A nanobody against a ModE family regulator, one change at a time

The surface that the nanobody in this study comes to cover is mostly helical, with a short strand and a few loop residues alongside. It belongs to a ModE family transcriptional regulator from Thiomicrospira, of which the sequence used may be a single domain. All structures and binding effects described here come from computation, and none has been measured.

The target: MNLQQKLPGEVLSDSIRGRVWLMAPNGESYFGKGRILLLERIAECGSISQAAKSMNMSYKKAWRLVDEMNQAAAEPLVVSEAGGRQGGGTRITPAAERVIAQYHQLHAALLAFCAEQERILARQDTADGSSE

The starting nanobody: EVQLVESGGGLVQAGGSLRLSCAASGFTISKNDAYWYRQAPGKEREWVAAIYLLGATLYADSVKGRFTISRDNSKNTVYLQMNSLKPEDTAVYYCNVEKWLRIDEEEEYWGQGTQVTVSS

Structure prediction before any mutation:
């Protein structure tokens, strides 16, 4: 899916976009920004159900994604805590915190890289235009 | 309607400080990642700082140690505290929020920007 679009007449540098994914240790396809956000929302809410609701996602899909992430990671990312009659909850683990931090650092580096490439391309376009 | 409105820009001498605000309406800023970008005259827009849902913050190398991004959820507002300002910090500063509609699907919102001018 192309989430970026260059319209006629737009400066090339305004259209540079990028995405980054983390590969799971078992070779699973990726941890993208959506799955990172799901982990963050679970940590905030203490509940897979509430996290799913906040992302307009069915509970069934959210649970499946959590299960997939836990199976793909070297350590569990999301755990349930038994609570008996007092209720239990869901929390993220230290392993999940590390994945979130790593993803944020990579994403910020991507943003900085895209900005630098936009500057380089803009200088090239200006140089081409000035030769006329 | 989703709206981001930046404020707090102005003229300041080198070495001075300013605090920018980005007030959000039509959505809850604390449920989303928020960013500051800037664009100097004749240059491309560049990323400056990020604040993530759980409160982690990251900065571009050019502003580390001088700028601080923060959030006040009760006011639905993100801030950029800018200290030790330099003439090269002169730019229009933009607030940006990525609102996630569902996994792998997001909408991007920008404010109209606020001018910061740092005189030598």
């Amino acid at each position: 899916m192309n989430l970026q679009q260059k319209l006629p007449g737009e400066v090339l540098s305004d259209s540079i976009r990028g995405r980054v994914w983390l590969m799971a240790p078992n070779g699973e396809s990726y941890f993208g920004k959506g799955r990172i956000l799901l982990l963050e929302r679970i940590a905030e809410c203490g509940s897979i159900s509430q996290a799913a609701k906040s992302m307009n996602m069915s509970y069934k899909k959210a649970w499946r994604l959590v299960d997939e992430m836990n199976q793909a990671a070297a350590e569990p990312l999301v755990v349930s805590e038994a609570g008996g009659r007092q209720g239990g909850g869901t929390r993220i683990t230290p392993a999940a915190e590390r994945v979130i931090a790593q993803y944020h650092q990579l994403h910020a580096a991507l943003l900085a890289f895209c900005a630098e490439q936009e500057r380089i391309l803009a200088r090239q376009d200006t140089a081409d235009g000035s030769s006329e | 309607e989703v709206q981001l409105v930046e404020s707090g820009g102005g003229l300041v001498q080198a070495g001075g400080s300013l605090r920018l605000s980005c007030a959000a309406s039509g959505f809850t800023i604390s449920k989303n990642d928020a960013y500051w970008y800037r664009q100097a005259p004749g240059k491309e827009r560049e990323w400056v700082a990020a604040i993530y849902l759980l409160g982690a913050t990251l900065y571009a190398d050019s502003v580390k140690g001088r700028f601080t991004i923060s959030r006040d959820n009760s006011k639905n507002t993100v801030y950029l505290q800018m200290n030790s300002l330099k003439p090269e910090d002169t730019a229009v500063y933009y607030c940006n929020v990525e609102k996630w509609l569902r996994i792998d699907e997001e909408e991007e919102y920008w404010g109209q920007g606020t001018q910061v001018t740092v005189s030598s």

Residues are numbered sequentially along each chain, without a standard antibody scheme. Each step makes one change to the binder and compares the result with the current lead, at first the starting nanobody, which has no reliably modelled position on the target.

Swapping in D104T, in CDR3, is predicted to leave binding about as it was. Threonine removes a negative charge, but neither version settles on the target, so there are no dependable contacts to compare. The starting design remains the current lead.

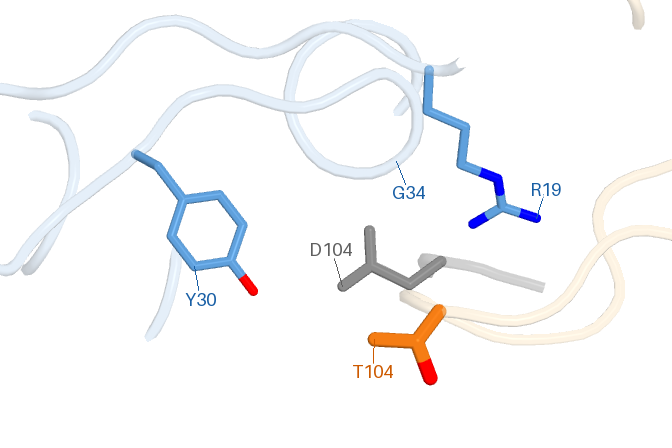
D104T near target R19, Y30 and G34, with the old side chain in gray, the new one in orange and the target's residues in blue. These views use one predicted model apiece and draw its polar contacts as dashes; some don't hold up in repeat predictions, and the text doesn't count them.

The I103L variant, one position earlier in CDR3, performs worse than the current lead in the prediction. Leucine keeps the size and hydrophobicity of isoleucine and only moves its branch. With both poses uncertain, contacts cannot explain the loss, and isoleucine stays.

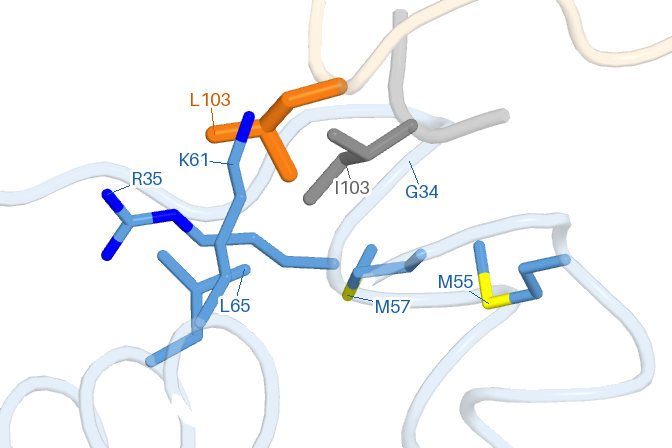
I103L with target G34, R35, M55, M57, K61 and L65.

R102G, also in CDR3, is predicted to benefit binding. The nanobody now adopts a defined pose, in which its G102 forms a backbone-to-backbone hydrogen bond with target M55. Glycine has no side chain to accommodate and allows unusual backbone angles, which plausibly lets the loop lie close enough for this bond. This variant becomes the current lead.

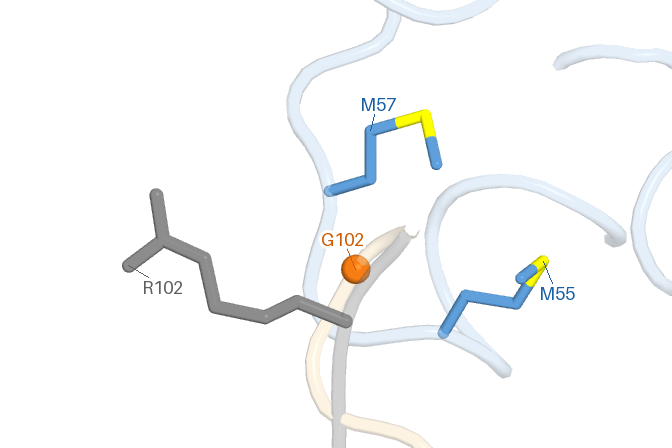
R102G with target M55 and M57.

With L54I, in CDR2, predicted affinity falls sharply. The leucine rests against target E40 and A43, whereas the isoleucine variant has no dependable pose. Isoleucine branches right beside the backbone, so the result suggests that shape matters here as well as hydrophobicity. The change is dropped.

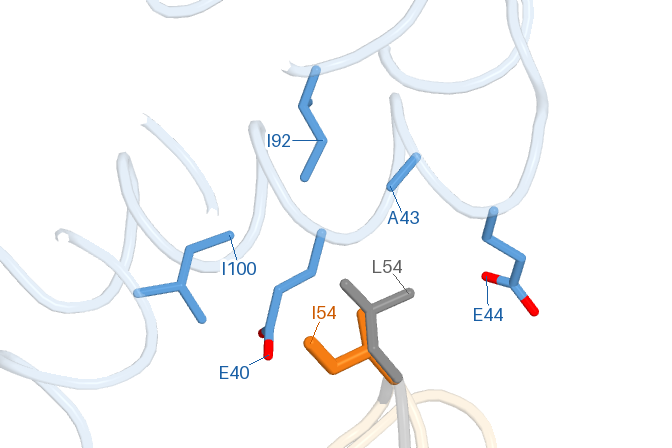
L54I with target E40, A43, E44, I92 and I100.

The neighbouring L53M variant is expected to bind less strongly than the current lead and is set aside. Leucine and methionine both lie against target E40, R41 and E44, charged residues whose carbon stems can support a nonpolar partner. The unchanged contacts do not explain the loss, though the more flexible methionine may cost more to hold still.

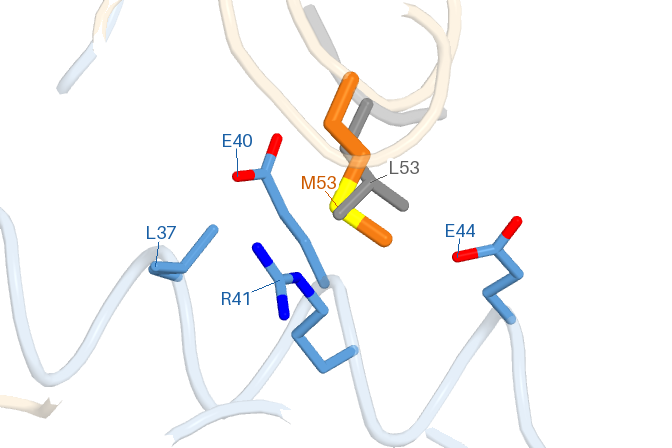
L53M with target L37, E40, R41 and E44.

Introducing W100I into CDR3 is predicted to make a much weaker binder. The tryptophan spreads across target P8, G9, K33, G34 and L37, where the glycines leave backbone exposed for a flat ring to approach. Isoleucine probably covers too little of this patch, and the pose becomes uncertain. Tryptophan is kept.

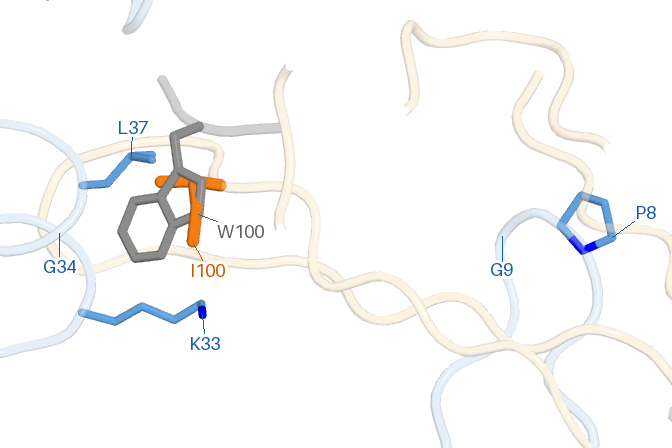
W100I with target P8, G9, K33, G34 and L37.

Against the target, the W100Y variant is computed to perform far worse than the current lead. Tyrosine preserves an aromatic ring, yet it too leaves the nanobody without a settled position. Together, the two rejected replacements suggest that the patch around target G34 and L37 needs the breadth of tryptophan's fused rings.

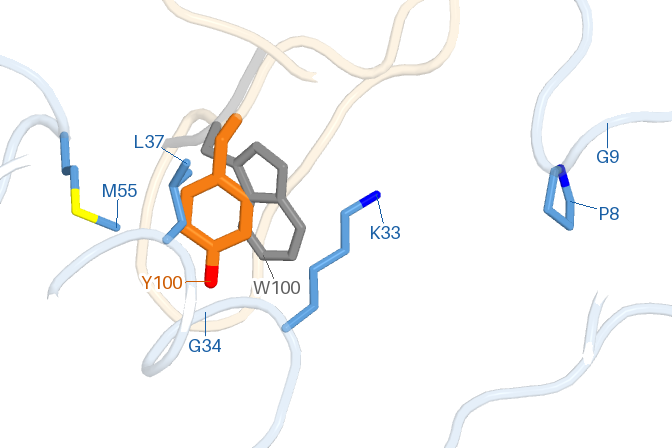
W100Y with target P8, G9, K33, G34, L37 and M55.

Back in CDR2, L54Y is predicted to be strongly detrimental and is not kept. A long, rigid ring replaces the leucine against target E40 and A43, and no reliable pose remains. With both isoleucine and tyrosine faring badly, this site appears to be closely matched to leucine's size and shape.

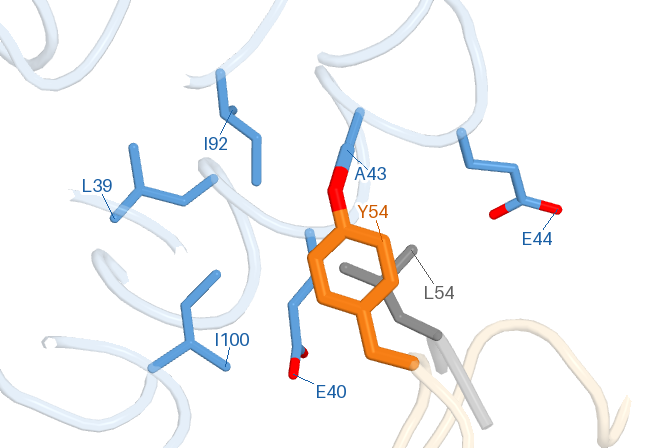
L54Y with target L39, E40, A43, E44, I92 and I100.

With E108S, in CDR3, computed affinity is roughly retained. The glutamate lies against target K6 and L12, while serine makes no lasting contact. The pose shifts, and binder D104 gains a backbone hydrogen bond to target R19. The glutamate's contacts therefore seem dispensable, or are offset by the rearrangement. The current lead is unchanged.

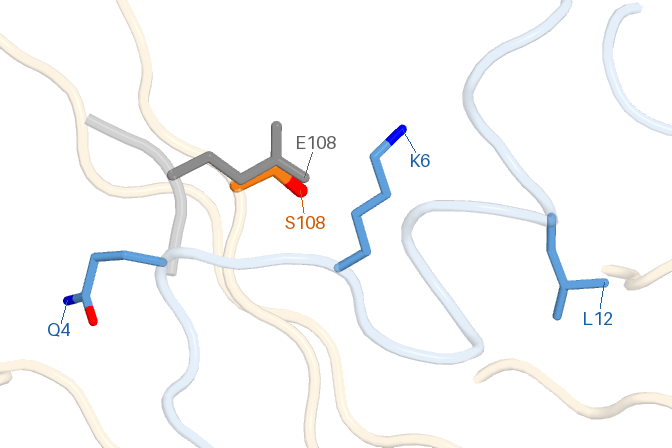
E108S with target Q4, K6 and L12.

The D104P variant is modelled as binding far less strongly than the current lead and is discarded. Binder D104 now forms a salt bridge with target K61, and with proline the pose is no longer dependable. Proline both removes the charge and restricts the backbone, so either could be responsible. The earlier, neutral D104T cannot separate the two, because it predates a defined pose.

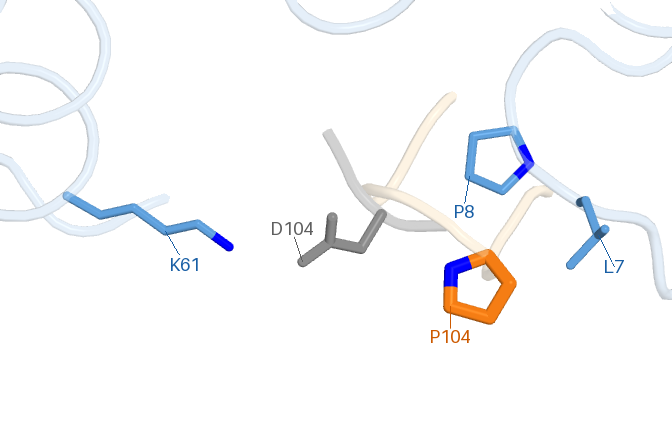
D104P, laid onto the earlier design's pose, with target L7, P8 and K61.

Putting Y35N into CDR1 is expected to weaken binding greatly. The tyrosine donates or accepts a hydrogen bond with target K33 and packs against target L111. Asparagine can also form hydrogen bonds, but it probably lacks the reach and nonpolar surface to serve both partners. The variant has no clear pose, and tyrosine stays.

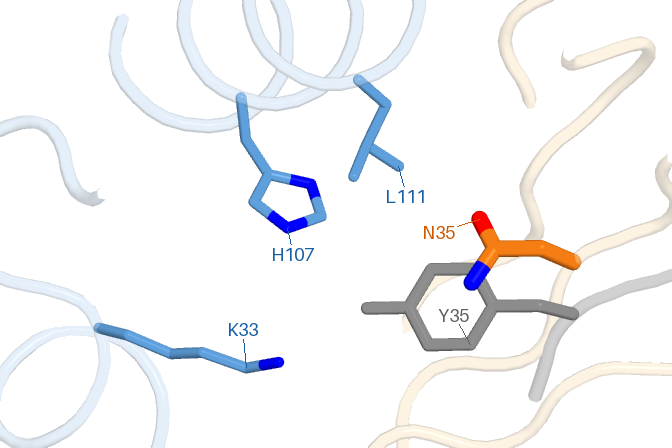
Y35N with target K33, H107 and L111.

The Y109M variant, at the end of CDR3, performs far worse than the current lead in the model. Binder Y109 has no persistent contact with the target, so lost contacts do not explain why methionine unsettles the pose. The ring may help support the loop from within the nanobody, and it is retained.

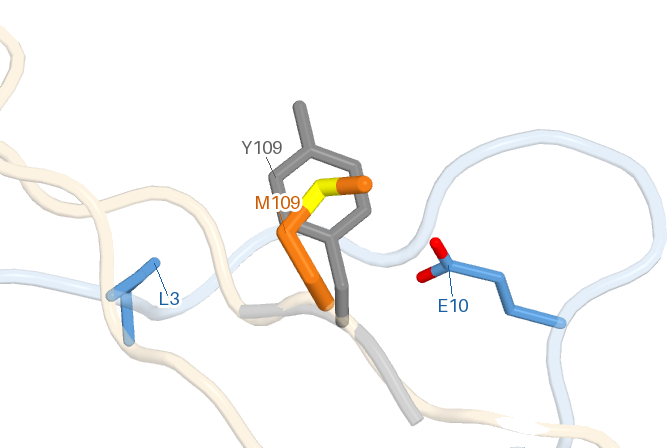
Y109M with target L3 and E10.

L53P, in CDR2, is predicted to be very harmful to binding. The leucine's packing against target E40, R41 and E44 gives way to an uncertain pose. Proline has a shorter reach and may also distort the loop that carries binder L54. Since methionine kept the pose at a smaller cost, the position seems to need an extended nonpolar side chain, and leucine remains.

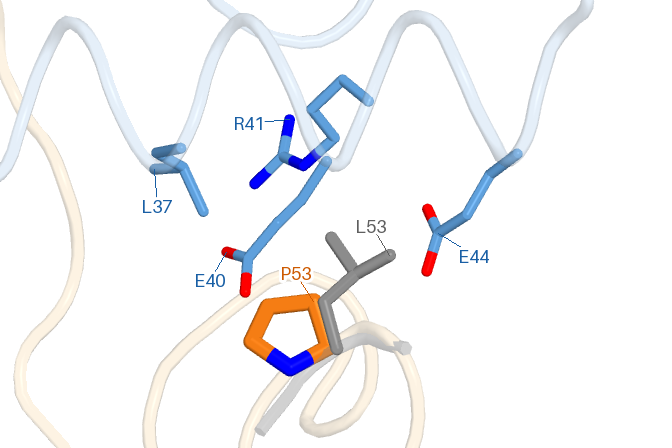
L53P with target L37, E40, R41 and E44.

With L101N, in CDR3, predicted affinity improves over the current lead. Leucine only grazes target M55 and N56, whereas asparagine packs against N56 and forms a hydrogen bond with it. An amide likely suits this polar loop residue better than a hydrocarbon that buries little surface. The current lead now carries L101N/R102G.

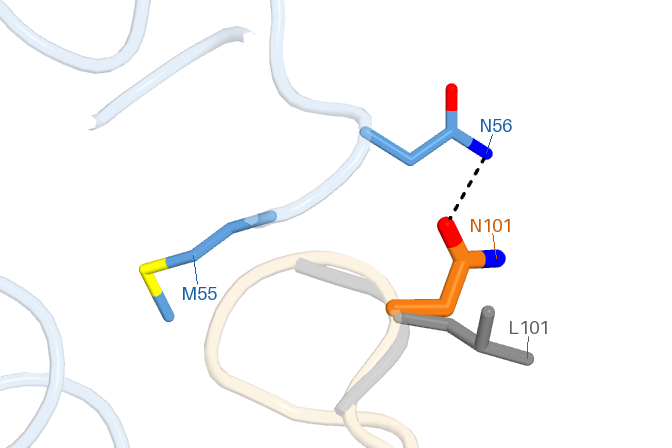
L101N with target M55 and N56.

Tried on this background, L54Y is computed to bind far less strongly than the current lead. Once more the leucine's contacts with target E40 and A43 give way to an unreliable pose. The gain in CDR3 does not appear to relax the demands on CDR2, and leucine is kept.

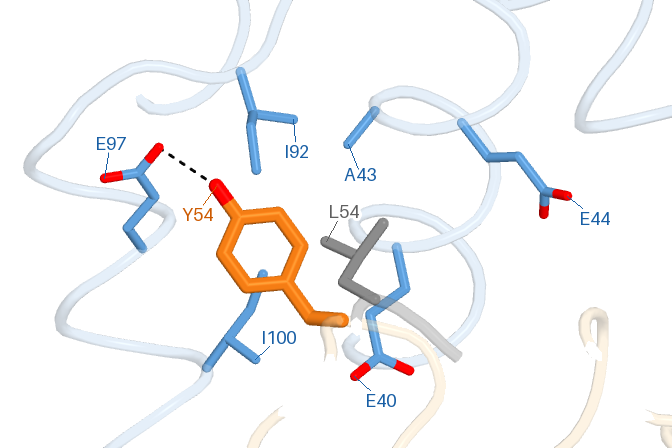
L54Y with target E40, A43, E44, I92, E97 and I100.

Swapping in D33W, in CDR1, is predicted to give a stronger binder. The aspartate sits close to target E40, one negative charge beside another. Tryptophan instead forms a hydrogen bond with E40 and packs against target K33, I36, L37, E40, Y103, H104 and H107, bridging two helices. Relief of repulsion and new packing probably both contribute, although this one change cannot apportion them.

The neighbours adjust as well. Binder L53 gains contact with target L37 and binder W100 with target M55, while target K33 loses its hydrogen bond to binder Y35 and its packing with binder W100. The current lead becomes D33W/L101N/R102G.

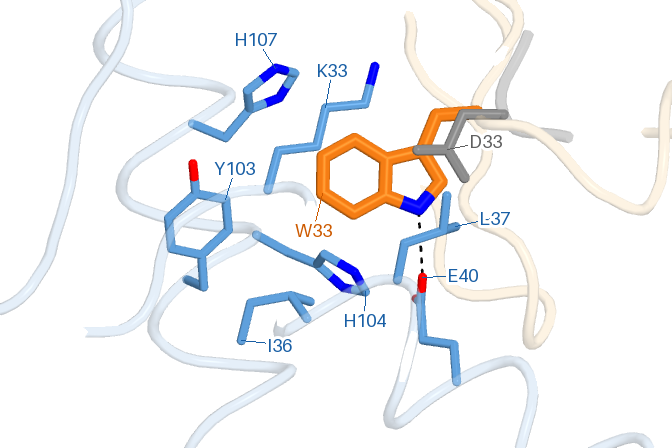
D33W with target K33, I36, L37, E40, Y103, H104 and H107.

Against the target, the L58K variant, in CDR2, is predicted to outperform the current lead. Leucine touches target H104, Q105 and A108, and lysine keeps H104 and A108 without forming a salt bridge. Binder Y52 gains packing with target H107, while binder W33 loses target H104 and binder L53 loses target L37. These exchanges do not clearly explain the gain, though lysine may suit a partly exposed site by packing with its stem and leaving its charge in water. The change is carried forward.

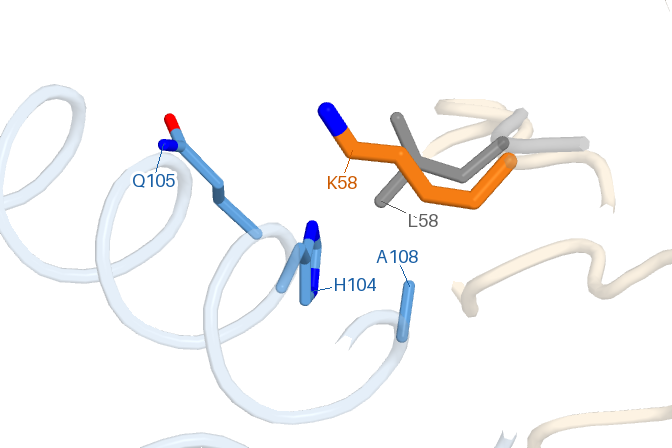
L58K with target H104, Q105 and A108.

K31T, in CDR1, is likely to be neutral for binding, according to the prediction. The lysine has a backbone hydrogen bond to target R41 and a salt bridge with target E44, while threonine only packs against R41. Binder S30 picks up a backbone hydrogen bond to R41, and binder N32 trades its hydrogen bond with R41 for one with target K33 and packing against target L37. Binder L53 loses contact with target E44. The gains and losses appear to balance, and the current lead keeps its lysine.

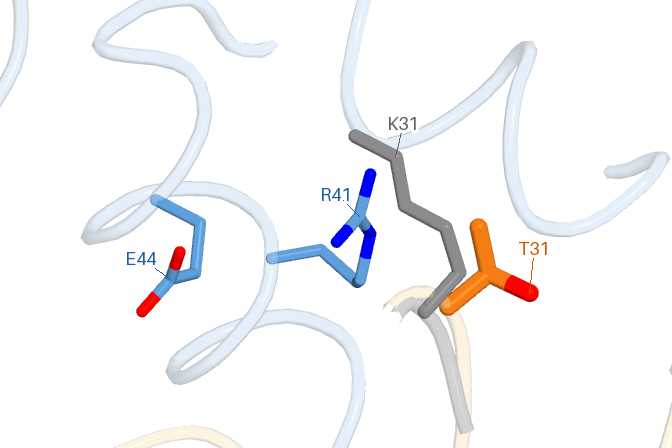
K31T with target R41 and E44.

The best design overall is D33W/L58K/L101N/R102G, which has a confidently modelled interface and is predicted to bind far better than the start.

Its sequence: EVQLVESGGGLVQAGGSLRLSCAASGFTISKNWAYWYRQAPGKEREWVAAIYLLGATKYADSVKGRFTISRDNSKNTVYLQMNSLKPEDTAVYYCNVEKWNGIDEEEEYWGQGTQVTVSS

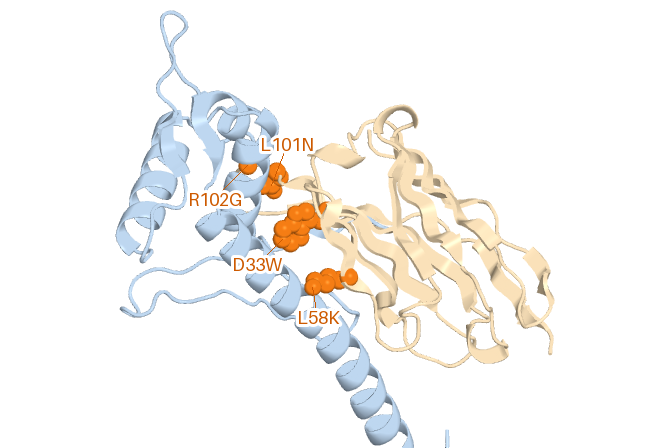
The whole final complex, with the target in pale blue, the binder in pale orange and the side chains that differ from the start as orange spheres.

The predictions favor a binder that lays large aromatic side chains over this helical surface. Tryptophan at binder position 33 spans the target's K33 to E40 stretch and its Y103 and H107, and tryptophan at 100 covers target G34, L37 and M55. Binder Y35 meets target H107 and L111, and leucines at 53 and 54 fit along the target helix from E40 to E44. Binder Y52 and framework W47 add packing between target H104 and A112, although neither was varied.

Around this core, the predictions favor glycine at binder position 102, asparagine at 101 and lysine at 58, though the hydrogen bonds first made by G102 and N101 are not among the final model's main contacts. Salt bridges join binder D104 to target K61, binder E98 and E106 to target K33, and binder E46 to target R119, but their individual worth is not established. Binder positions 31 and 108 tolerate the small polar replacements tried.

The predictions argue against an acidic side chain beside target E40, smaller side chains at binder positions 35 and 100, proline at 53 or 104, and methionine at 109. They also discourage treating similar side chains as interchangeable, since even methionine at 53 or isoleucine at 54 is expected to bind less well than leucine.